Designing a nanobody against ribosomal protein uS9

The target was uS9, a protein of the small ribosomal subunit. The site was a face formed by several strands and their neighboring loops, with both hydrophobic and charged side chains.

Target sequence: MLEFTSQDVKVIHEVGGRKTSRVKVWLRFPGEGKIIVNDKPLEEYFGGRIFFHKIAKKPLELTGMLNQVDVIAQAIGGGVSAQAQALAHGISKALVALKEDWKTLLKKEGLLKRDPREKERKKYGLKRARRAPQYSKR

Starting nanobody: EVQLVESGGGVVQPGGSLRLSCVASRITYSTDAMAWYRQTPGNQRDWLATIILTVYPSYADSVKGRFTVSRDNAKNTVYLQMNSLRPEDTALYYCRDEVNEYWGQGTLVTVSS

Modelled complex:
Amino acid sequence: MLEFTSQDVKVIHEVGGRKTSRVKVWLRFPGEGKIIVNDKPLEEYFGGRIFFHKIAKKPLELTGMLNQVDVIAQAIGGGVSAQAQALAHGISKALVALKEDWKTLLKKEGLLKRDPREKERKKYGLKRARRAPQYSKR
Amino acid sequence: EVQLVESGGGVVQPGGSLRLSCVASRITYSTDAMAWYRQTPGNQRDWLATIILTVYPSYADSVKGRFTVSRDNAKNTVYLQMNSLRPEDTALYYCRDEVNEYWGQGTLVTVSS
Repeated sequence: MLEFTSQDVKVIHEVGGRKTSRVKVWLRFPGEGKIIVNDKPLEEYFGGRIFFHKIAKKPLELTGMLNQVDVIAQAIGGGVSAQAQALAHGISKALVALKEDWKTLLKKEGLLKRDPREKERKKYGLKRARRAPQYSKR
Repeated sequence: EVQLVESGGGVVQPGGSLRLSCVASRITYSTDAMAWYRQTPGNQRDWLATIILTVYPSYADSVKGRFTVSRDNAKNTVYLQMNSLRPEDTALYYCRDEVNEYWGQGTLVTVSS
């Protein structure tokens, strides 16, 4: 539970990302649970695709803040799946800024990570000189 | 440094209207959320309205339907239109940058016969 006086309103701005999608997020606390994306309610923006509604709401549900904050978002680039994940990422960052204790929970659920690259798969195949830095050392 | 300057306060009769203005002297990108508060002597400041960007206003229940917050980015100005004013609206009115937490100096509104 956040400890605010009745006169304290806080607006937190964060940017979430996924692939080429970027979502600017303004989270207002206290709020009534409104989530607006590109000037439309969340459900209208993503249509009847309930899966994307659930992705976007997950950080708010995990922290118990679903009806305690308002979210204004501007999504740019990528497809709808990437935008939903970028939105969840931005909301998660804003929630951590609101209460640091949520960082462990949100990190455990993968909501604070951008797309990590799987680079270690190349170790055994990469020993070939062709893929090593062979700008021919000239 | 950023200065927020309110204006438009004054004396008005019950049922009257006033429009307050808030101009920032040095606005940066981080003025995306602006708000109005008011304060009576001996009390904490009460939140009244917030506008995010130009199109996402929100209001305290005590002023819904009577007050309208708006914004003119070309003039770097935020407005509070106050209609159907009541004696209990008498207060010092402040604007605030909600993201950067800057306060203005306040403008006095007095509603009395």

Every structure and binding outcome here came from computation, not experiment. Residues are numbered sequentially along each chain, not by an antibody scheme, and all mutations were in the binder. Each design was built on and compared with the best so far, called the baseline.

1. Swapping in A33H/L53P/S58K was predicted to make a much weaker binder. Binder A33 had rested against target V11, L53 against target W26 and Q74, and S58 had grazed target R28. The variant could not be placed reliably. Crowding by histidine or backbone strain from proline was plausible, but neither was tested alone.

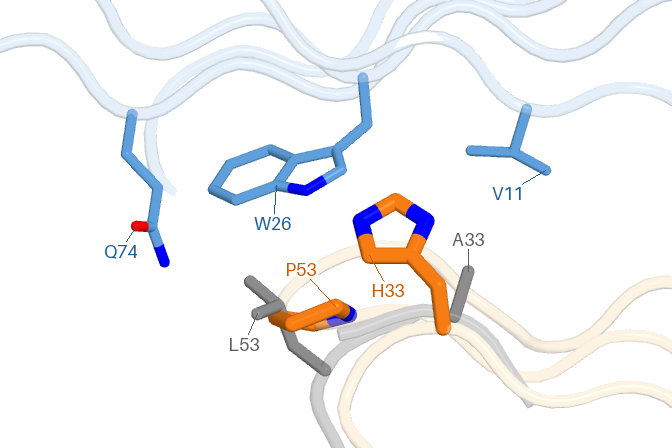
L53P and A33H near target V11, W26 and Q74, with old side chains gray, new ones orange and target residues blue. Here and below, any dashes link polar atoms that lie close in one sampled model; only those that persist from model to model count as bonds in the text.

2. Under A33V/I52L/Y56R, predicted affinity went down sharply, and no dependable complex emerged. In CDR2, I52 had lain against target W26 and I72, while Y56 contacted target I36 and I72 and hydrogen-bonded to target D39. Arginine might seem suited to that aspartate, but this combination did not support the idea.

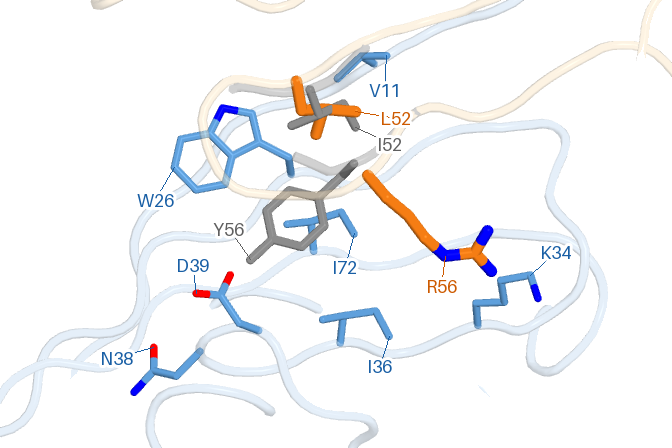
Y56R and I52L with target W26, I36, D39 and I72.

3. Once T54S/E98D was made, the modelled interaction was strengthened, and this became the baseline. In CDR3, E98 had touched target V11, whereas the shorter D98 touched both V9 and V11. Binder Y37 also gained a hydrogen bond to the target's V9 backbone. Position 54 made no lasting contact either way, so a closer fit around 98 was a likely, though unisolated, explanation.

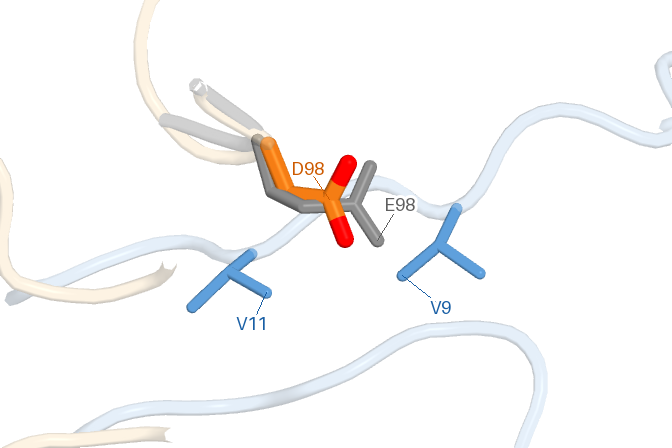
E98D beside target V9 and V11.

4. When T50H/S58T/Y102K was applied, predicted binding fell steeply, leaving no trustworthy pose. Binder T50 had brushed target V9 and R28, S58 had brushed R28, and Y102 had no regular contact. Such light contacts did little to explain the loss, though histidine may have been too bulky at 50.

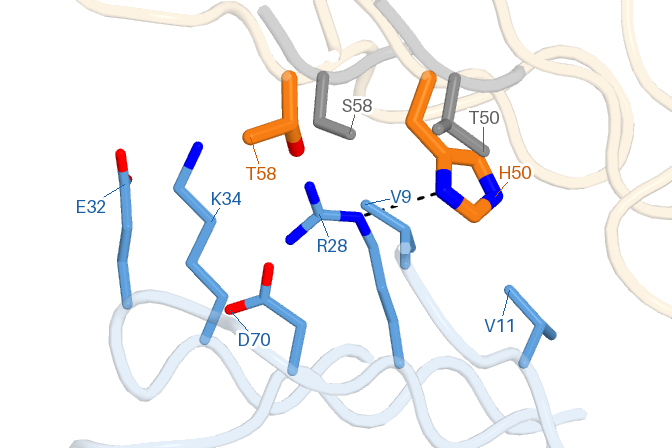
T50H and S58T with target V9, V11, R28 and D70.

5. The single mutation Y29D made the predicted hold far looser, and the binding position became uncertain. Y29, in CDR1, had no persistent contact with the target, so the contacts did not explain this result.

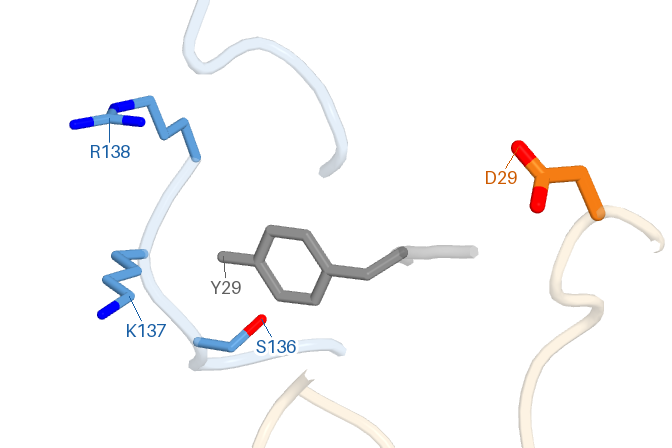
Y29D with target S136, K137 and R138.

6. With Y29D/D98E/E101D, the computed hold was about unchanged, and the baseline was kept. Binder E98 still touched target V9 and V11, and D29 remained unengaged. Shortening E101 removed its salt bridge to target K10. As the pose shifted, binder Y37 left target D8 and binder K64 lost its salt bridge to target E32. Those contacts seemed dispensable, and the effect of Y29D evidently depended on context.

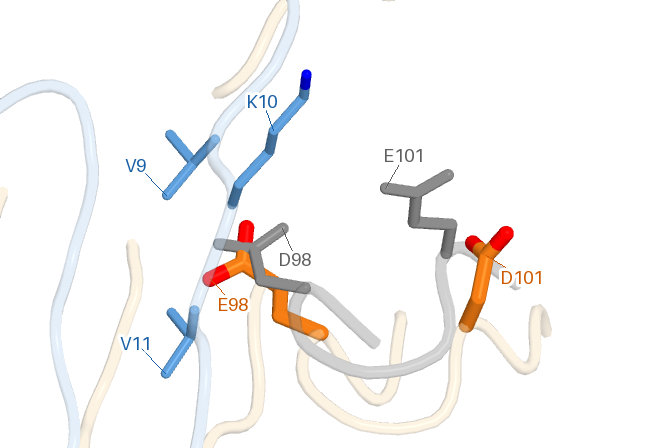
D98E and E101D with target V9, K10 and V11.

7. Swapping in L53M was expected to leave a far weaker binder, with no well-defined pose. Binder L53 had sat against target W26 and Q74. Methionine is also hydrophobic, but unbranched and more flexible, so this lone mutation suggested that leucine's shape mattered.

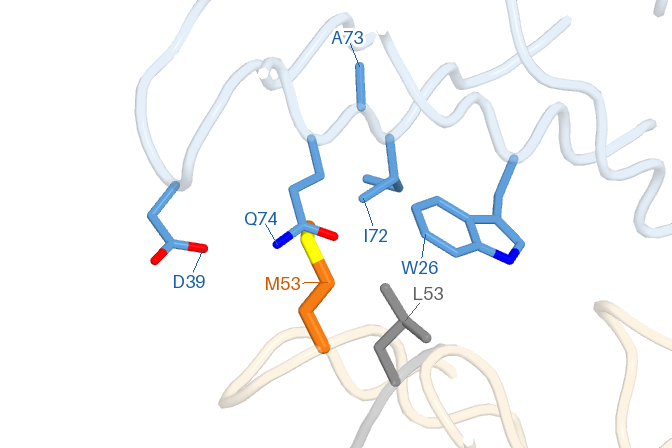
L53M with target W26, I72 and Q74.

8. Under R26A/L53T/Y56F, modelled affinity dropped greatly and the complex could not be settled. Binder R26 had no sustained contact. Threonine shortened the side chain facing target W26 and Q74, and phenylalanine lacked the hydroxyl with which Y56 could bond to target D39. Either loss could have contributed.

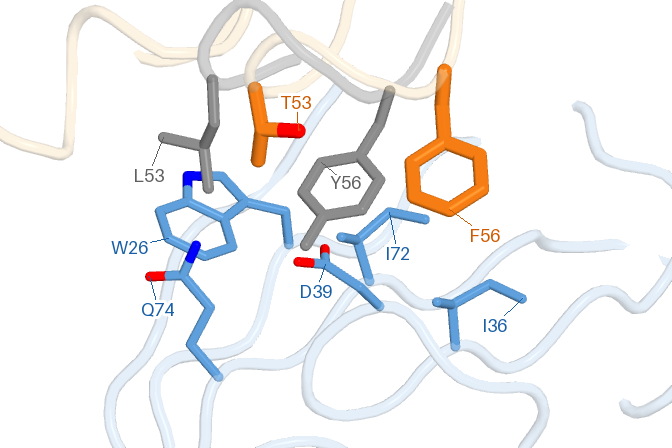
Y56F and L53T with target W26, I36, D39, I72 and Q74.

9. Once R26S/D32E/I52T was made, the predicted interaction was severely undermined, with no reliable placement. Binder D32 had touched and hydrogen-bonded to target W26, while binder R26 was uninvolved. Threonine at 52 offered less hydrophobic surface to target W26 and I72, a plausible cost that was not isolated.

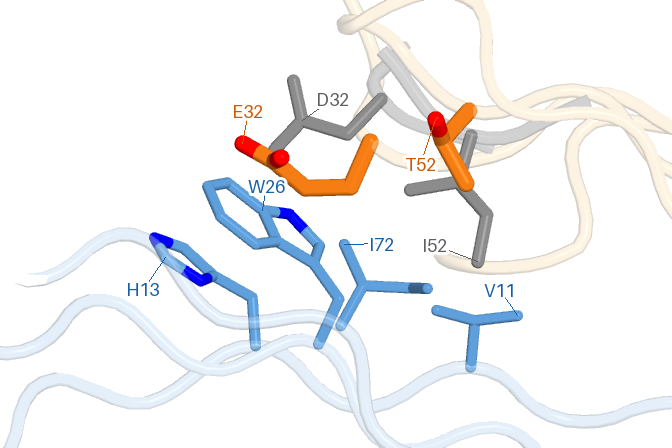
I52T and D32E with target V11, H13, W26 and I72.

10. When P57R was applied, predicted binding rose greatly, giving a new baseline. Yet arginine, like proline, only skimmed target K34. Instead the pose moved: binder T50 met and hydrogen-bonded to target R28, I52 reached target V11, and Y56 now bonded to target D70 rather than D39. Binder D32 lost its hydrogen bond to target W26, and Y37 lost its contacts with target D8 and V9. Removing proline may have freed CDR2 to seat better.

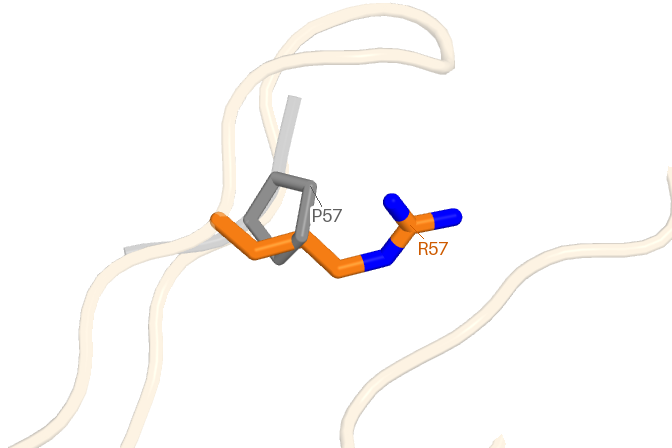
P57R, with no target residue close enough to be drawn.

11. The pair Y56N/R96S made the expected hold much looser, and no convincing pose was found. Binder Y56 had spanned target R28, I36, D70 and I72, whereas R96 only grazed target V9. Asparagine can form hydrogen bonds, but probably lacked the ring's reach and surface.

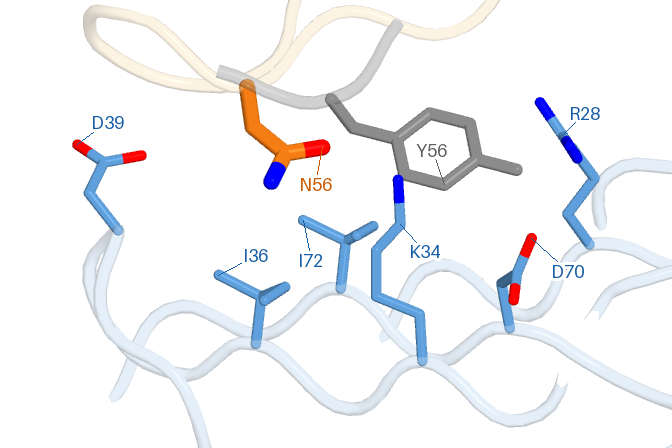
Y56N with target R28, I36, D70 and I72.

12. With L53A/V55L/Y56K, the computed hold loosened drastically and the pose was left undetermined. Alanine removed most of the side chain that met target W26, I72 and Q74, while leucine added bulk beside target D39. Lysine could in principle pair with target D70, but offered no ring to the nearby isoleucines.

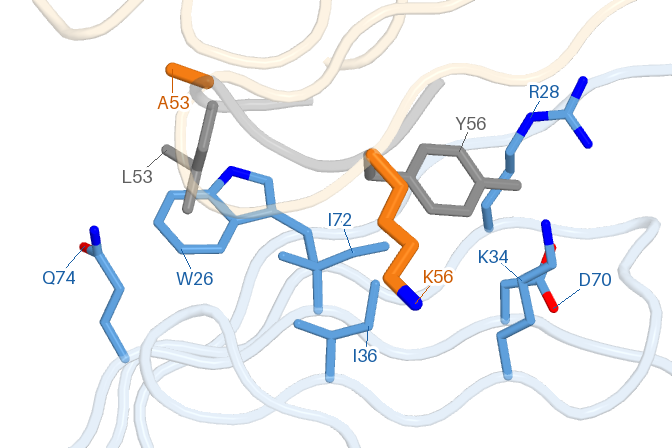
Y56K and L53A with target W26, R28, I36, D70, I72 and Q74.

13. Swapping in T50D/I52R/V99L gave a much weaker predicted binder that could not be positioned with confidence. Binder T50 had bonded to target R28, and V99 had touched target V11 and H13. I52 had nestled among target V11, W26, R28 and I72, so arginine there would have put positive charge in a largely hydrophobic spot beside another arginine.

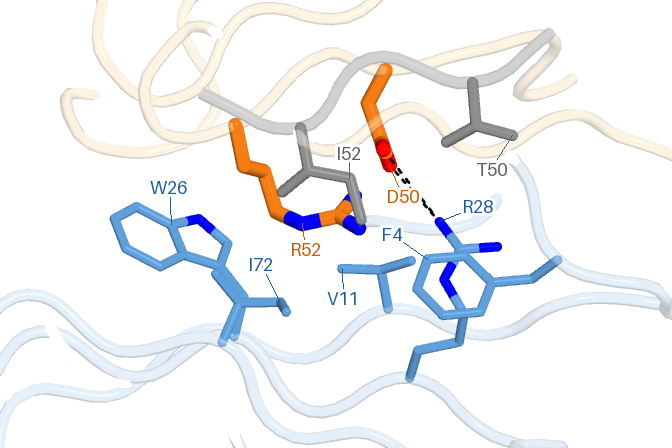
I52R and T50D with target V11, W26, R28 and I72.

14. Under V55M/R96N, predicted affinity went down markedly. Binder V55 had touched only target D39, while M55 also reached I36, N38 and I72. N96 lost the faint contact with target V9. The pose shifted, pulling binder L53 off target I72 and both D98 and V99 off target V11. The added contacts apparently came at the expense of more valuable ones.

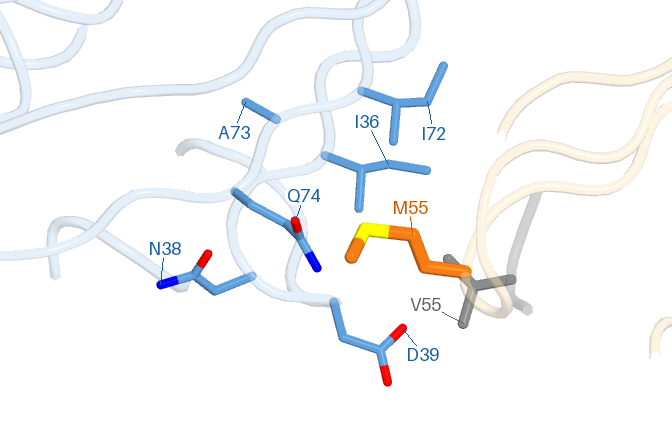
V55M with target I36, N38, D39 and I72.

15. Once T50Q/L53T was made, the modelled interaction was undermined. Binder Q50 kept the contact and hydrogen bond with target R28, but T53 retained only target W26, losing I72 and Q74. This pointed to the shorter side chain at 53 as the likelier cause.

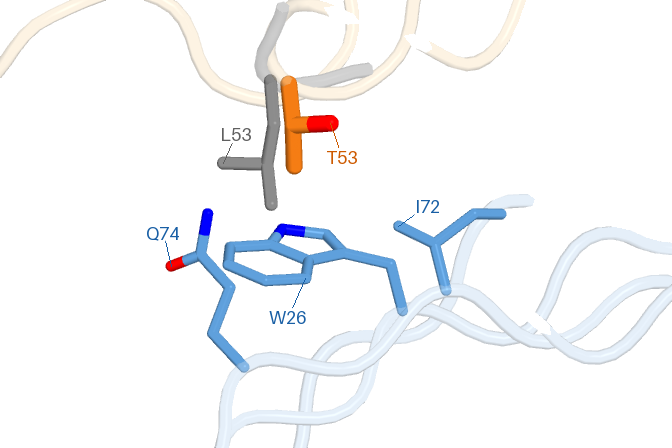
L53T with target W26, I72 and Q74.

16. When I52T/Y56K was applied, predicted binding fell a long way, and no credible complex formed. Both original side chains had covered target R28 and I72. Making both more polar probably stripped the center of the interface of its hydrophobic fit.

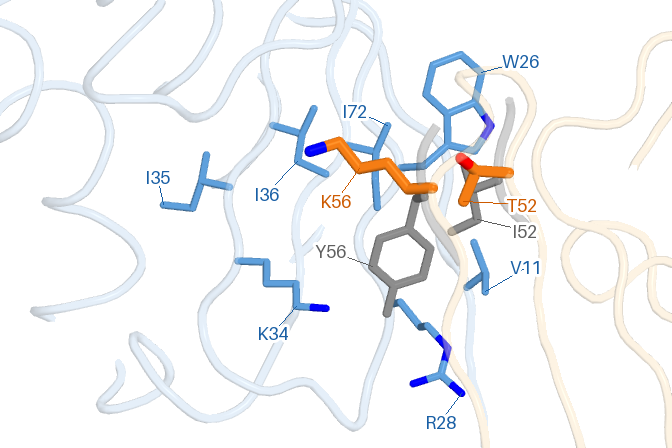
Y56K and I52T with target V11, W26, R28, I36 and I72.

17. The single mutation Y56L made the predicted hold looser. Leucine kept target I72 but lost R28, I36 and D70, including the hydrogen bond. Binder V55 moved from target D39 to I36 and I72, and L53 lost target I72. Hydrophobicity alone seemed unable to replace tyrosine's ring and hydroxyl.

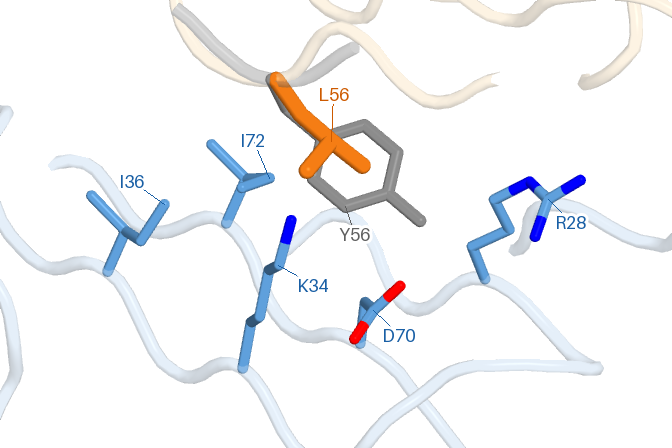
Y56L with target R28, I36, D70 and I72.

18. With Y29D/D32E/V55S, the computed hold tightened, and this became the baseline. Where binder Y29 had been unengaged, D29 touched target H13, K24 and W26, forming a hydrogen bond to H13, a salt bridge to K24 and a backbone hydrogen bond with W26. Binder E32 stayed against target W26, and S55 added a hydrogen bond to target D39. The mutations shared the credit. Since D29 had not made these contacts in designs 5 and 6, it may have needed the new pose or its accompanying mutations.

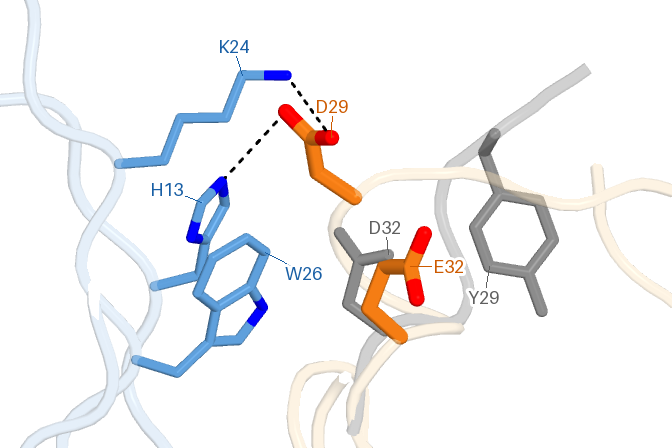
Y29D and D32E with target H13, K24 and W26.

Design 18 was the best overall, carrying Y29D/D32E/T54S/V55S/P57R/E98D. It was predicted to bind far better than the starting nanobody, with a confidently modelled interface.

Final sequence: EVQLVESGGGVVQPGGSLRLSCVASRITDSTEAMAWYRQTPGNQRDWLATIILSSYRSYADSVKGRFTVSRDNAKNTVYLQMNSLRPEDTALYYCRDDVNEYWGQGTLVTVSS

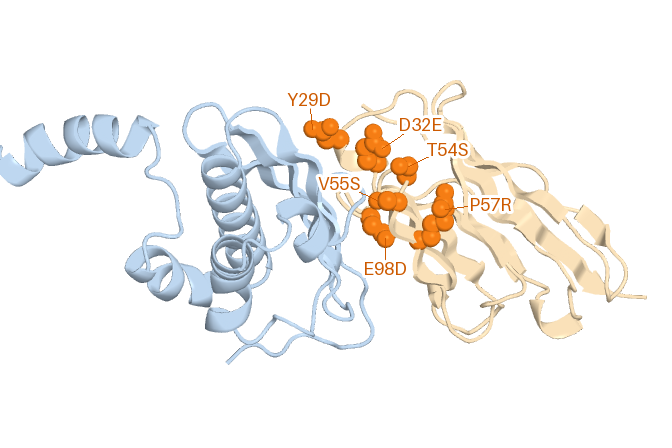
The final complex, with the target pale blue, the binder pale orange and side chains that differ from the start as orange spheres.

The predictions favored a binder whose CDR2 carried the interface: branched hydrophobic I52 and L53 against target W26 and I72, and tyrosine at 56 covering target R28 and I36 while bonding to D70. Replacing the proline at 57 with arginine helped, apparently through the pose. Around this core, the best design used small hydroxyl side chains at 50 and 55 for target R28 and D39, aspartate at 29 for target H13 and K24, and glutamate at 32 against target W26. Binder A33, D98 and V99 covered target V11, and framework W47 met target V9 and R28.

The predictions disfavored every design that replaced binder I52, L53 or Y56, although only L53M and Y56L were tested alone. They also argued against charge in the hydrophobic center and against extra bulk at 55, where methionine accompanied the loss of CDR3's contacts with target V11.